Side-chain swaps in a minibinder against a Thiomicrorhabdus Fur family regulator

The starting design is a 65-residue minibinder that lays two helices against a Fur family transcriptional regulator from Thiomicrorhabdus. All structures and binding outcomes here are computed predictions, not lab measurements.

Target: MDSLEQNLTQVRIQCQNNGVKLTPLREQVLRIMLQNTQPQSAYEILQSYQNEYNPKAQPMTIYRALNFLEQIDAVHRLSSTRQYIVCDHLGHGHSHHGFTQFLICDECGQLQEIEMEESIWQKLLNEAAAYQFTPNSTAIEIHGLCRQCASSI

Starting binder: GFFLSEDERERAELIRILERLMSELQKEFDRRMKRSGGDSKREERYFDEVMDDFYKLMAKLEDDQ

Predicted structure:
Amino acid sequence: MDSLEQNLTQVRIQCQNNGVKLTPLREQVLRIMLQNTQPQSAYEILQSYQNEYNPKAQPMTIYRALNFLEQIDAVHRLSSTRQYIVCDHLGHGHSHHGFTQFLICDECGQLQEIEMEESIWQKLLNEAAAYQFTPNSTAIEIHGLCRQCASSI
Amino acid sequence: GFFLSEDERERAELIRILERLMSELQKEFDRRMKRSGGDSKREERYFDEVMDDFYKLMAKLEDDQ
């Protein structure tokens, strides 16, 4: 798992550079998420952690770890599904180049992360501003059907 | 700190109660998922919603940054 270990190393470096601690527990949670390419619920992550590392781990411990990983931009929580994904740009510590689209299949749960062109995002912001609304989001979640699930209709 | 105020002791007790309740809810949900064969997306979303609410309450009580 060369790419998994590379991703973990990048997060370790990011944490060291930012003066925050990637505890063994936090790293173990991130490792669980890196082993699965699909979005996972907090329940699924909790189950995997209890099965692989500590059967007596309390749910709150896992929720605290997920909050930490989100705060350092290692993971993203999908507002529409409450699921978590690992971000594409682990350990780089720079601002995103723009805004993100998440394409979510309602049938199989497959997720695609697409960087949105800044001009498109700016147009959406300008439309919101016309209604005196100031968005605080940096991503859009779009639900639908992936190619495979749409073919099965 | 080393000497907790009365408010800090009450908050710590509430946090411990919430942690125990979250653990008991997980045990109940695990039992239900086992009975259903693990195929209950609706109940899983409901469980996640409830647990997220408990976590948010606990985070407020802990006064985390």
């Amino acid at each position: 798992m060369d790419s998994l270990e590379q991703n973990l190393t990048q997060v370790r470096i990011q944490c060291q550079n930012n003066g925050v601690k990637l505890t063994p527990l936090r790293e173990q949670v991130l490792r669980i998420m890196l082993q699965n390419t699909q979005p996972q619920s907090a329940y699924e992550i909790l189950q995997s952690y209890q099965n692989e590392y500590n059967p007596k781990a309390q749910p709150m411990t896992i929720y605290r770890a997920l909050n930490f990983l989100e705060q350092i931009d290692a993971v993203h929580r999908l507002s529409s599904t409450r699921q978590y994904i690992v971000c594409d740009h682990l350990g780089h510590g720079h601002s995103h180049h723009g805004f993100t689209q998440f394409l979510i299949c309602d049938e199989c749960g497959q997720l695609q992360e697409i960087e949105m062109e800044e001009s498109i995002w700016q147009k959406l912001l300008n439309e919101a501003a016309a209604y005196q609304f100031t968005p605080n989001s940096t991503a859009i979640e779009i639900h639908g059907l992936c190619r495979q699930c749409a073919s099965s209709i | 700190g080393f000497f907790l105020s009365e408010d800090e002791r009450e908050r710590a007790e509430l946090i411990r109660i919430l942690e125990r309740l979250m653990s008991e809810l997980q045990k109940e949900f695990d039992r239900r998922m086992k009975r259903s064969g693990g195929d209950s997306k609706r109940e899983e979303r409901y469980f996640d919603e409830v647990m997220d609410d408990f976590y948010k309450l606990m985070a407020k009580l802990e006064d985390d940054q």

In the binder's first helix, M22, Q26 and F29 cover target Y43, L46, P59, M60 and Y63. From the second helix, F47, M51 and Y55 rest on much of the same surface. Binder acids surround this largely hydrophobic patch: E19 and E62 pair with target R64, E49 with target R82, and D52 with target R77 and R82.

Every swap is in the binder, and each mutant is compared with the parent sequence, meaning the best design up to that point.

The first mutant, E19D with Q26N, E44R and E62I, is predicted to be harmful. The shorter D19 hydrogen-bonds to the backbone of target M60, N26 and R44 only graze target Y43, and the binder shifts. Both salt bridges to target R64 disappear, a plausible cost, though the four swaps cannot be separated.

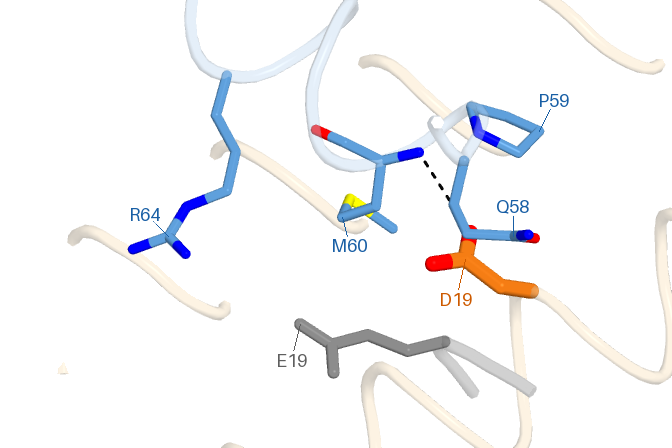
E19D beside target Q58, M60 and R64, with the old side chain gray, the new one orange and target residues blue. Here and below, any dashes link polar atoms that lie close in one sampled model; a bond that most other predictions lack is treated as absent in the text.

Pairing E44R with E62Q is also predicted to be harmful. Binder R44 turns a repulsion with the target's own E44 into a salt bridge, but gives up a hydrogen bond to target S41. Neutral Q62 loses the charge pairing with target R64. The new bridge apparently does not cover these losses.

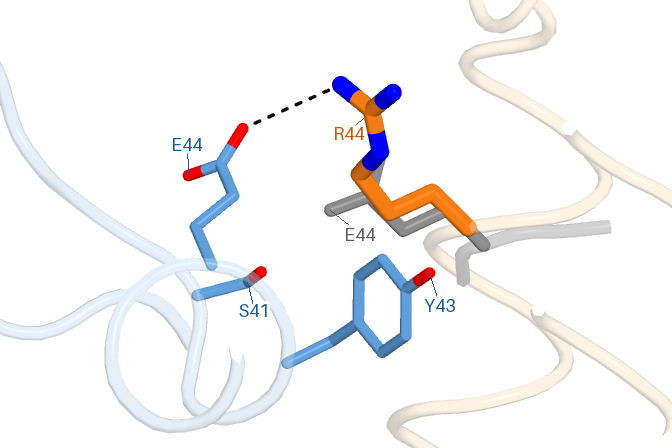
E44R near target S41, Y43 and E44.

M58Y and A59E, late in the second helix, are predicted to be helpful. Where M58 met only target M60, the tyrosine lies against target R64 too, while E59 just brushes target N67. The broader ring may explain the gain, which comes even though binder E62 loses its bridge to target R64. Both swaps enter the parent sequence.

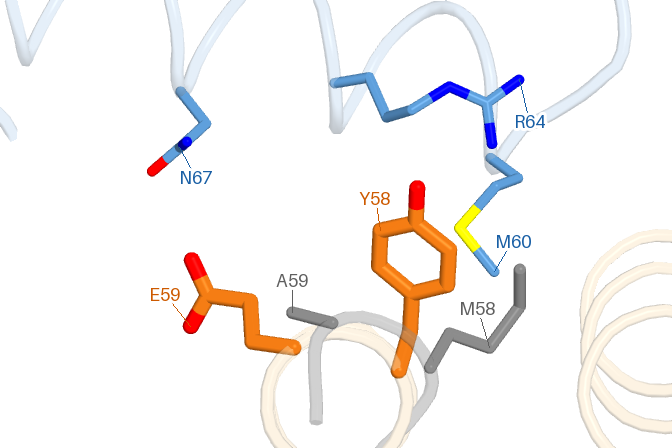
M58Y and A59E with target M60, R64 and N67.

Next come L18I, R45M and D48L, together predicted to be helpful. Positions 45 and 48 trade hydrogen bonds to the target backbone for packing, M45 against target T81 and L48 against target S41 and R82. I18 has less contact with target M60 than the leucine did. This suggests that the polar-looking edge around target R82 welcomes nonpolar side chains, and all three swaps are kept.

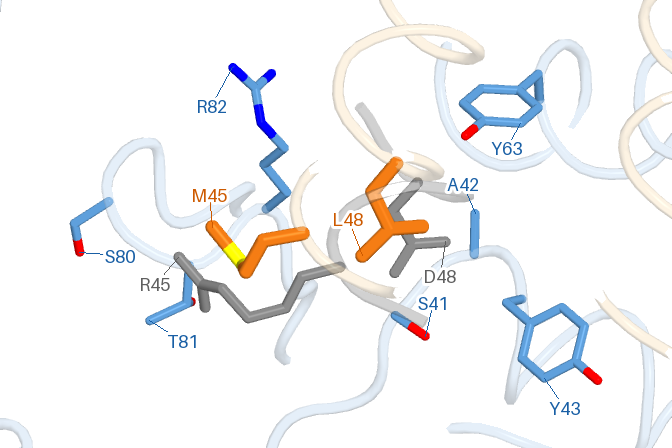
D48L and R45M among target S41, Y43, S80, T81 and R82.

The mutant with Q26V, F29Y and K34E is predicted to be harmless but no improvement, so the parent sequence stays. Valine covers target Y43, L46 and P59 as glutamine did, Y29 keeps a ring on target Y43, and position 34 has no lasting contact either way.

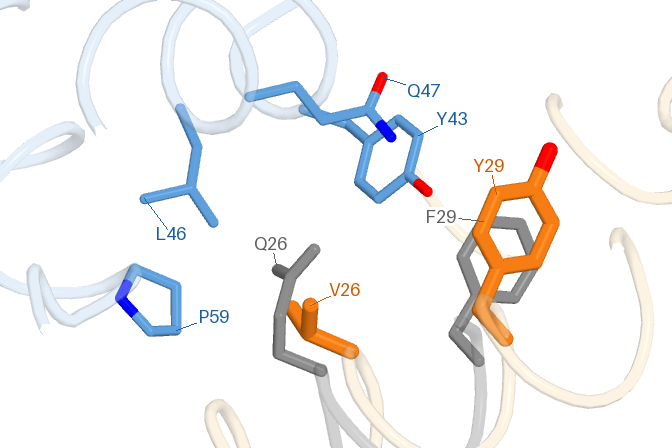
Q26V and F29Y beside target Y43, L46 and P59.

Combining E19Q, D30Y, K41L and M51R is predicted to be very harmful. The binder can no longer be placed reliably, so only the old contacts offer clues. M51 sat on target P59 and Y63, probably a poor place for a charge, and Q19 cannot form the salt bridge to target R64.

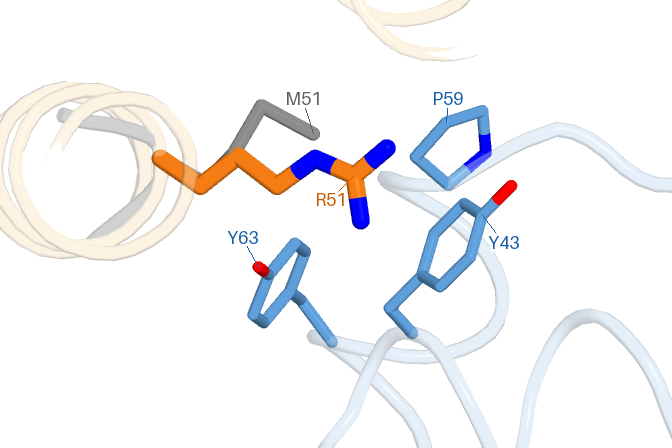
M51R with target Y43, P59 and Y63.

For L48W, D52N and E59Q, the predicted effect is strongly harmful. The tryptophan reaches target A42, Y63, R82 and Y84, and Q59 hydrogen-bonds to target N67. However, N52 loses the bridges to target R77 and R82, and binder M45 leaves target T81. The missing charge or the added bulk could be responsible, so touching more residues is no guarantee of a gain.

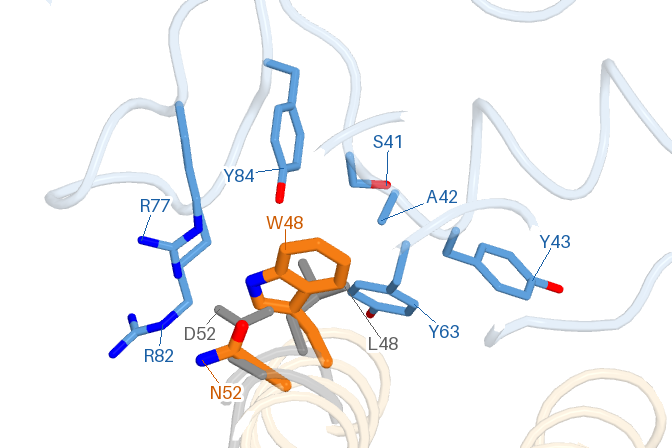
L48W and D52N amid target A42, Y63, R77, R82 and Y84.

E19S, E49G and Y55A shrink three side chains and are predicted to be harmful. Y55 spanned target M60, Y63, R64 and N67, of which alanine reaches only Y63. S19 lets go of target M60 and R64, and G49 hardly meets target R82. Thinner coverage is the likely cause.

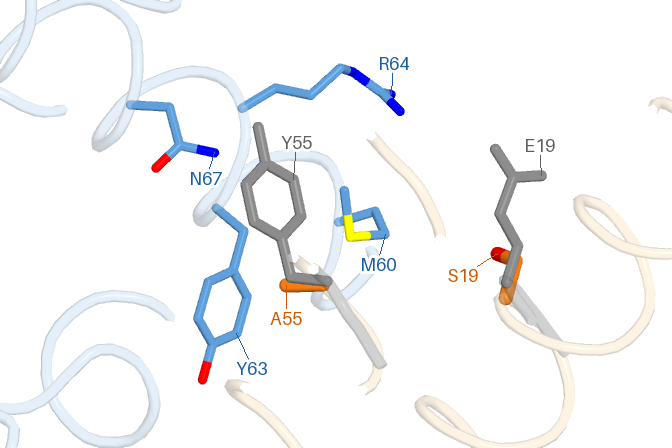
Y55A and E19S near target M60, Y63, R64 and N67.

A mutant carrying M45L, L48R and Y55K is predicted to be severely harmful, and no dependable bound arrangement emerges. L48 lay against target R82 and Y55 against target R64, so two of the swaps would put positive charges beside arginines. Repulsion and lost packing are reasonable suspects.

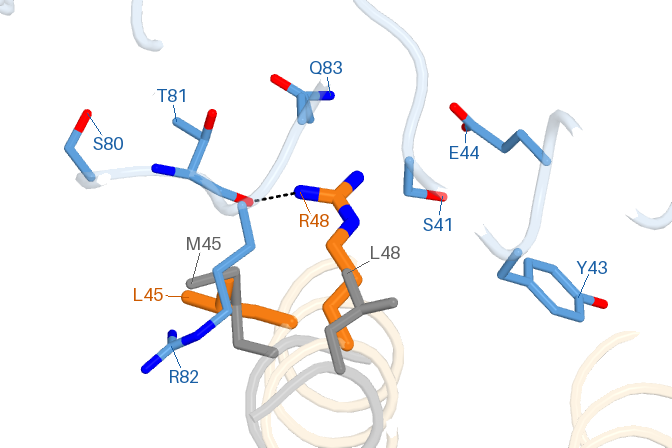
L48R and M45L with target S41, T81 and R82.

F29Y plus F47A is predicted to be very harmful. Y29 still rests on target Y43, whereas A47 loses the phenylalanine's contact with that ring. Since F29Y was tolerated in an earlier mutant, the loss of F47 is the likelier cause. A residue with a single partner can evidently matter a great deal.

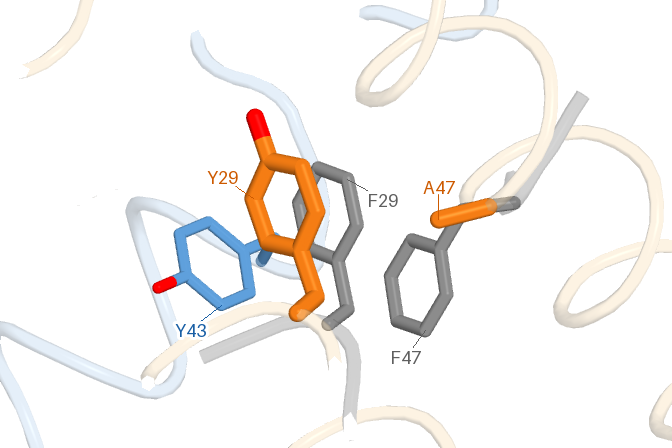
F29Y and F47A around target Y43.

With E44I and D52M, the change is again predicted to be highly harmful, and the binder's placement becomes uncertain. Isoleucine removes the like-charge encounter with target E44 but cannot hydrogen-bond to target S41. Methionine can replace neither D52's bridges to target R77 and R82 nor its hydrogen bond to target Y63. As with D52N, the result suggests that this site needs an acid.

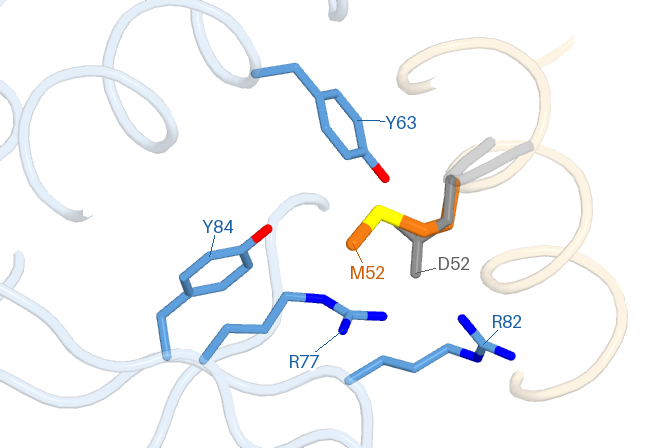
D52M, laid onto the parent sequence's pose, with target Y63, R77, R82 and Y84.

Q26S with Y55F is predicted to be harmless, about level with the parent sequence, and is not adopted. Phenylalanine keeps the tyrosine's contacts with target M60, Y63, R64 and N67, which implies that the ring matters more than the hydroxyl. Serine only skims target Y43, L46 and P59, at little apparent cost.

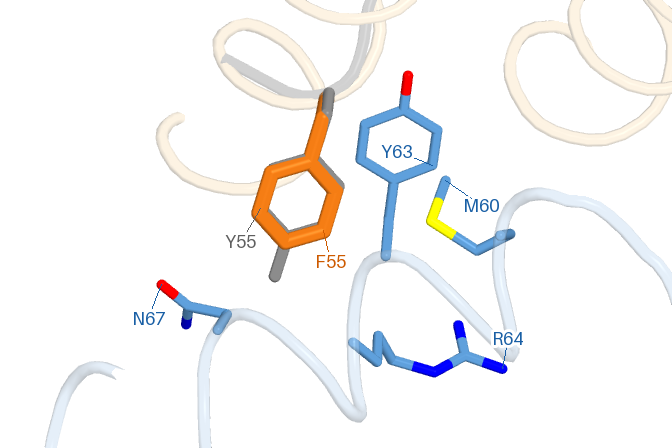
Y55F against target M60, Y63, R64 and N67.

Taken together, S23L, Q26I, E49Y and M51K are predicted to be very harmful, leaving no trustworthy model of the complex. In the parent sequence, S23 hydrogen-bonds to target Q58 and E49 leans on target R82, and either loss may count. Still, this is the second mutant to fare badly with a positive charge at 51, which hints that target P59 and Y63 need a nonpolar partner.

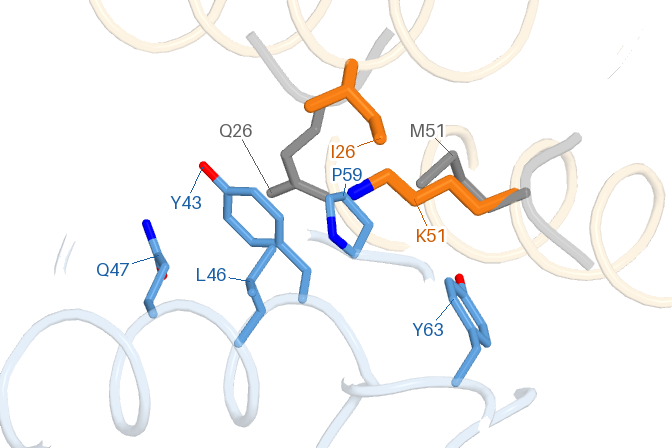
Q26I and M51K near target Y43, L46, P59 and Y63.

The set F29R, D52E and Y55I is predicted to be strongly harmful, and its contacts cannot be read with confidence. It takes one aromatic ring off target Y43 and another off the patch around target Y63. E52 preserves the negative charge, so the lost rings seem the better explanation.

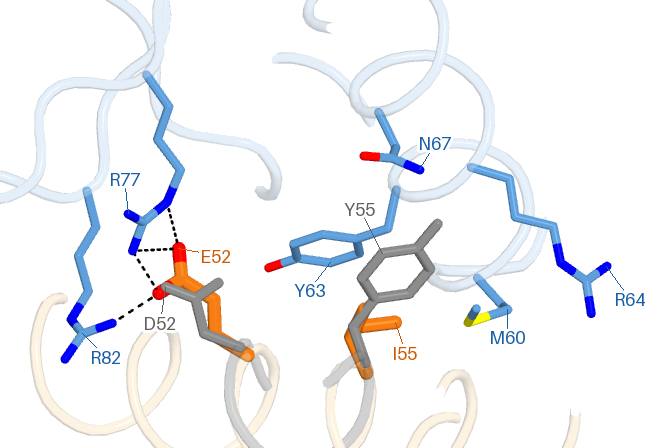
D52E and Y55I with target M60, Y63, R64, R77 and R82.

The set S23N, Q26V, D30K and D52E is predicted to be helpful. N23 settles on target P59 in place of the hydrogen bond to target Q58, and V26 keeps the glutamine's packing partners. K30 loses the hydrogen bond to target Y43 and makes only glancing contact. The longer E52 drops the hydrogen bond to target Y63, but holds both arginine bridges and lies along target R82, which binder M45 now reaches too. Closer packing there may be the benefit, though no swap is isolated. All four join the parent sequence.

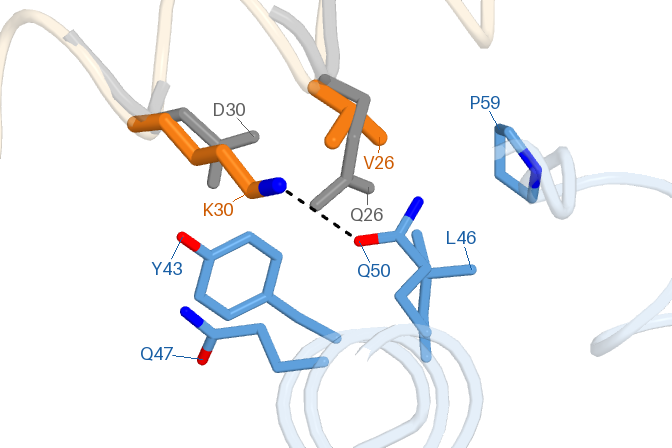
Q26V and D30K beside target Y43, L46, Q47 and P59.

Introducing M22F, N23Y, F29N and Y55K is predicted to be very harmful. F22 keeps the methionine's partners, Y23 adds target K56 and Q58, and N29 hydrogen-bonds to target Y43. But K55 lacks the ring's contacts with target R64 and N67, and binder E19 loses target M60 and R64. Disruption around that arginine may outweigh the additions.

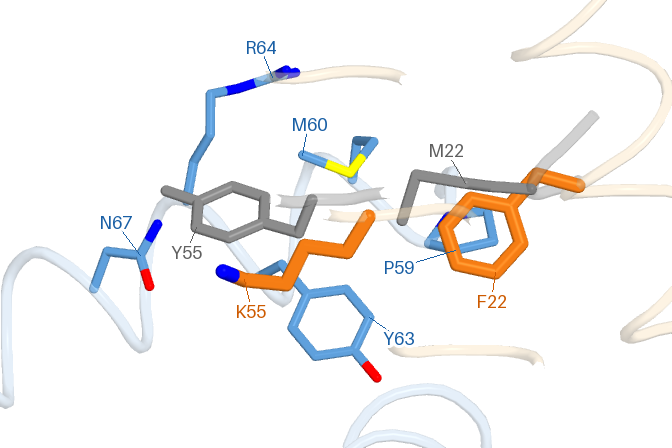
Y55K and M22F among target P59, M60, Y63, R64 and N67.

I18M, M45Q and L48H are predicted to be severely harmful as a group. Q45 leaves target T81 and R82, while H48 still meets target S41 and R82 with a more polar side chain. Binder positions 18 and 19 both lose touch with target M60. This fits a preference for nonpolar packing at 45 and 48, without showing which matters more.

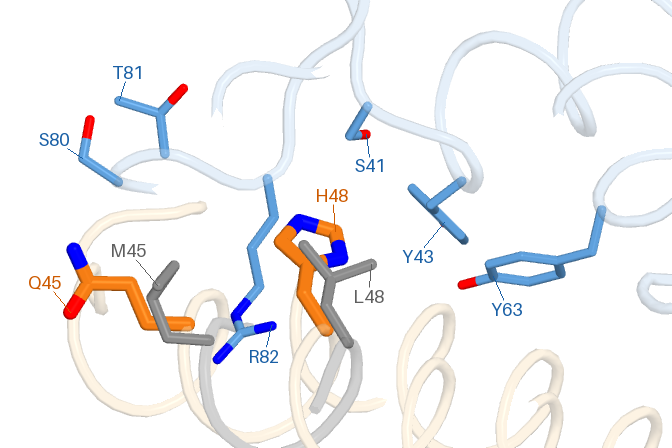
L48H and M45Q near target S41, T81 and R82.

The best design overall carries L18I, S23N, Q26V, D30K, R45M, D48L, D52E, M58Y and A59E. It is predicted to be far better than the starting binder, and its interface is modelled with confidence.

Final binder: GFFLSEDERERAELIRIIERLMNELVKEFKRRMKRSGGDSKREEMYFLEVMEDFYKLYEKLEDDQ

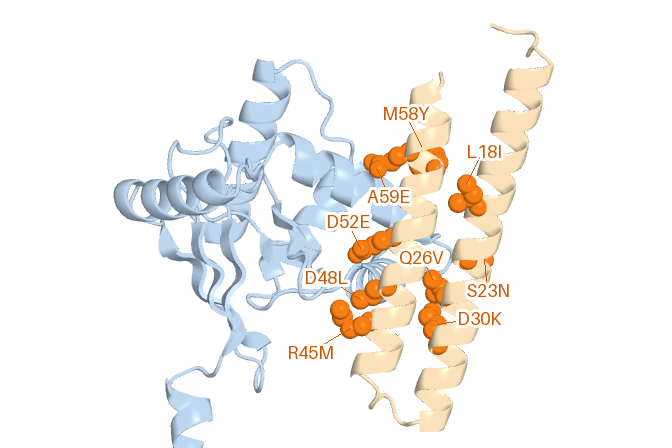
The whole final complex, with the target pale blue, the binder pale orange and side chains that differ from the start as orange spheres.

Against this target, the predictions favor a nonpolar center with acids on either side. In the center, they favor aromatic rings at binder 29 and 47 against target Y43, the methionines at 22 and 51 over target P59 and Y63, and tyrosine or phenylalanine at 55, with Y58 alongside on target M60 and R64. On the flanks, they favor binder E19 for target R64, aspartate or glutamate at 52 for target R77 and R82, and medium-sized nonpolar residues, M45 and L48, beside target S41, T81 and R82. Binder 26 and 30 appear more forgiving.

The predictions argue against positive charge at binder 48, 51 or 55, a neutral residue at 52, and removing the rings at 29, 47 or 55. They also give no support to replacing binder E44, despite its like-charged neighbor on the target. Because every mutant combines several swaps, each of these single-position preferences remains an inference.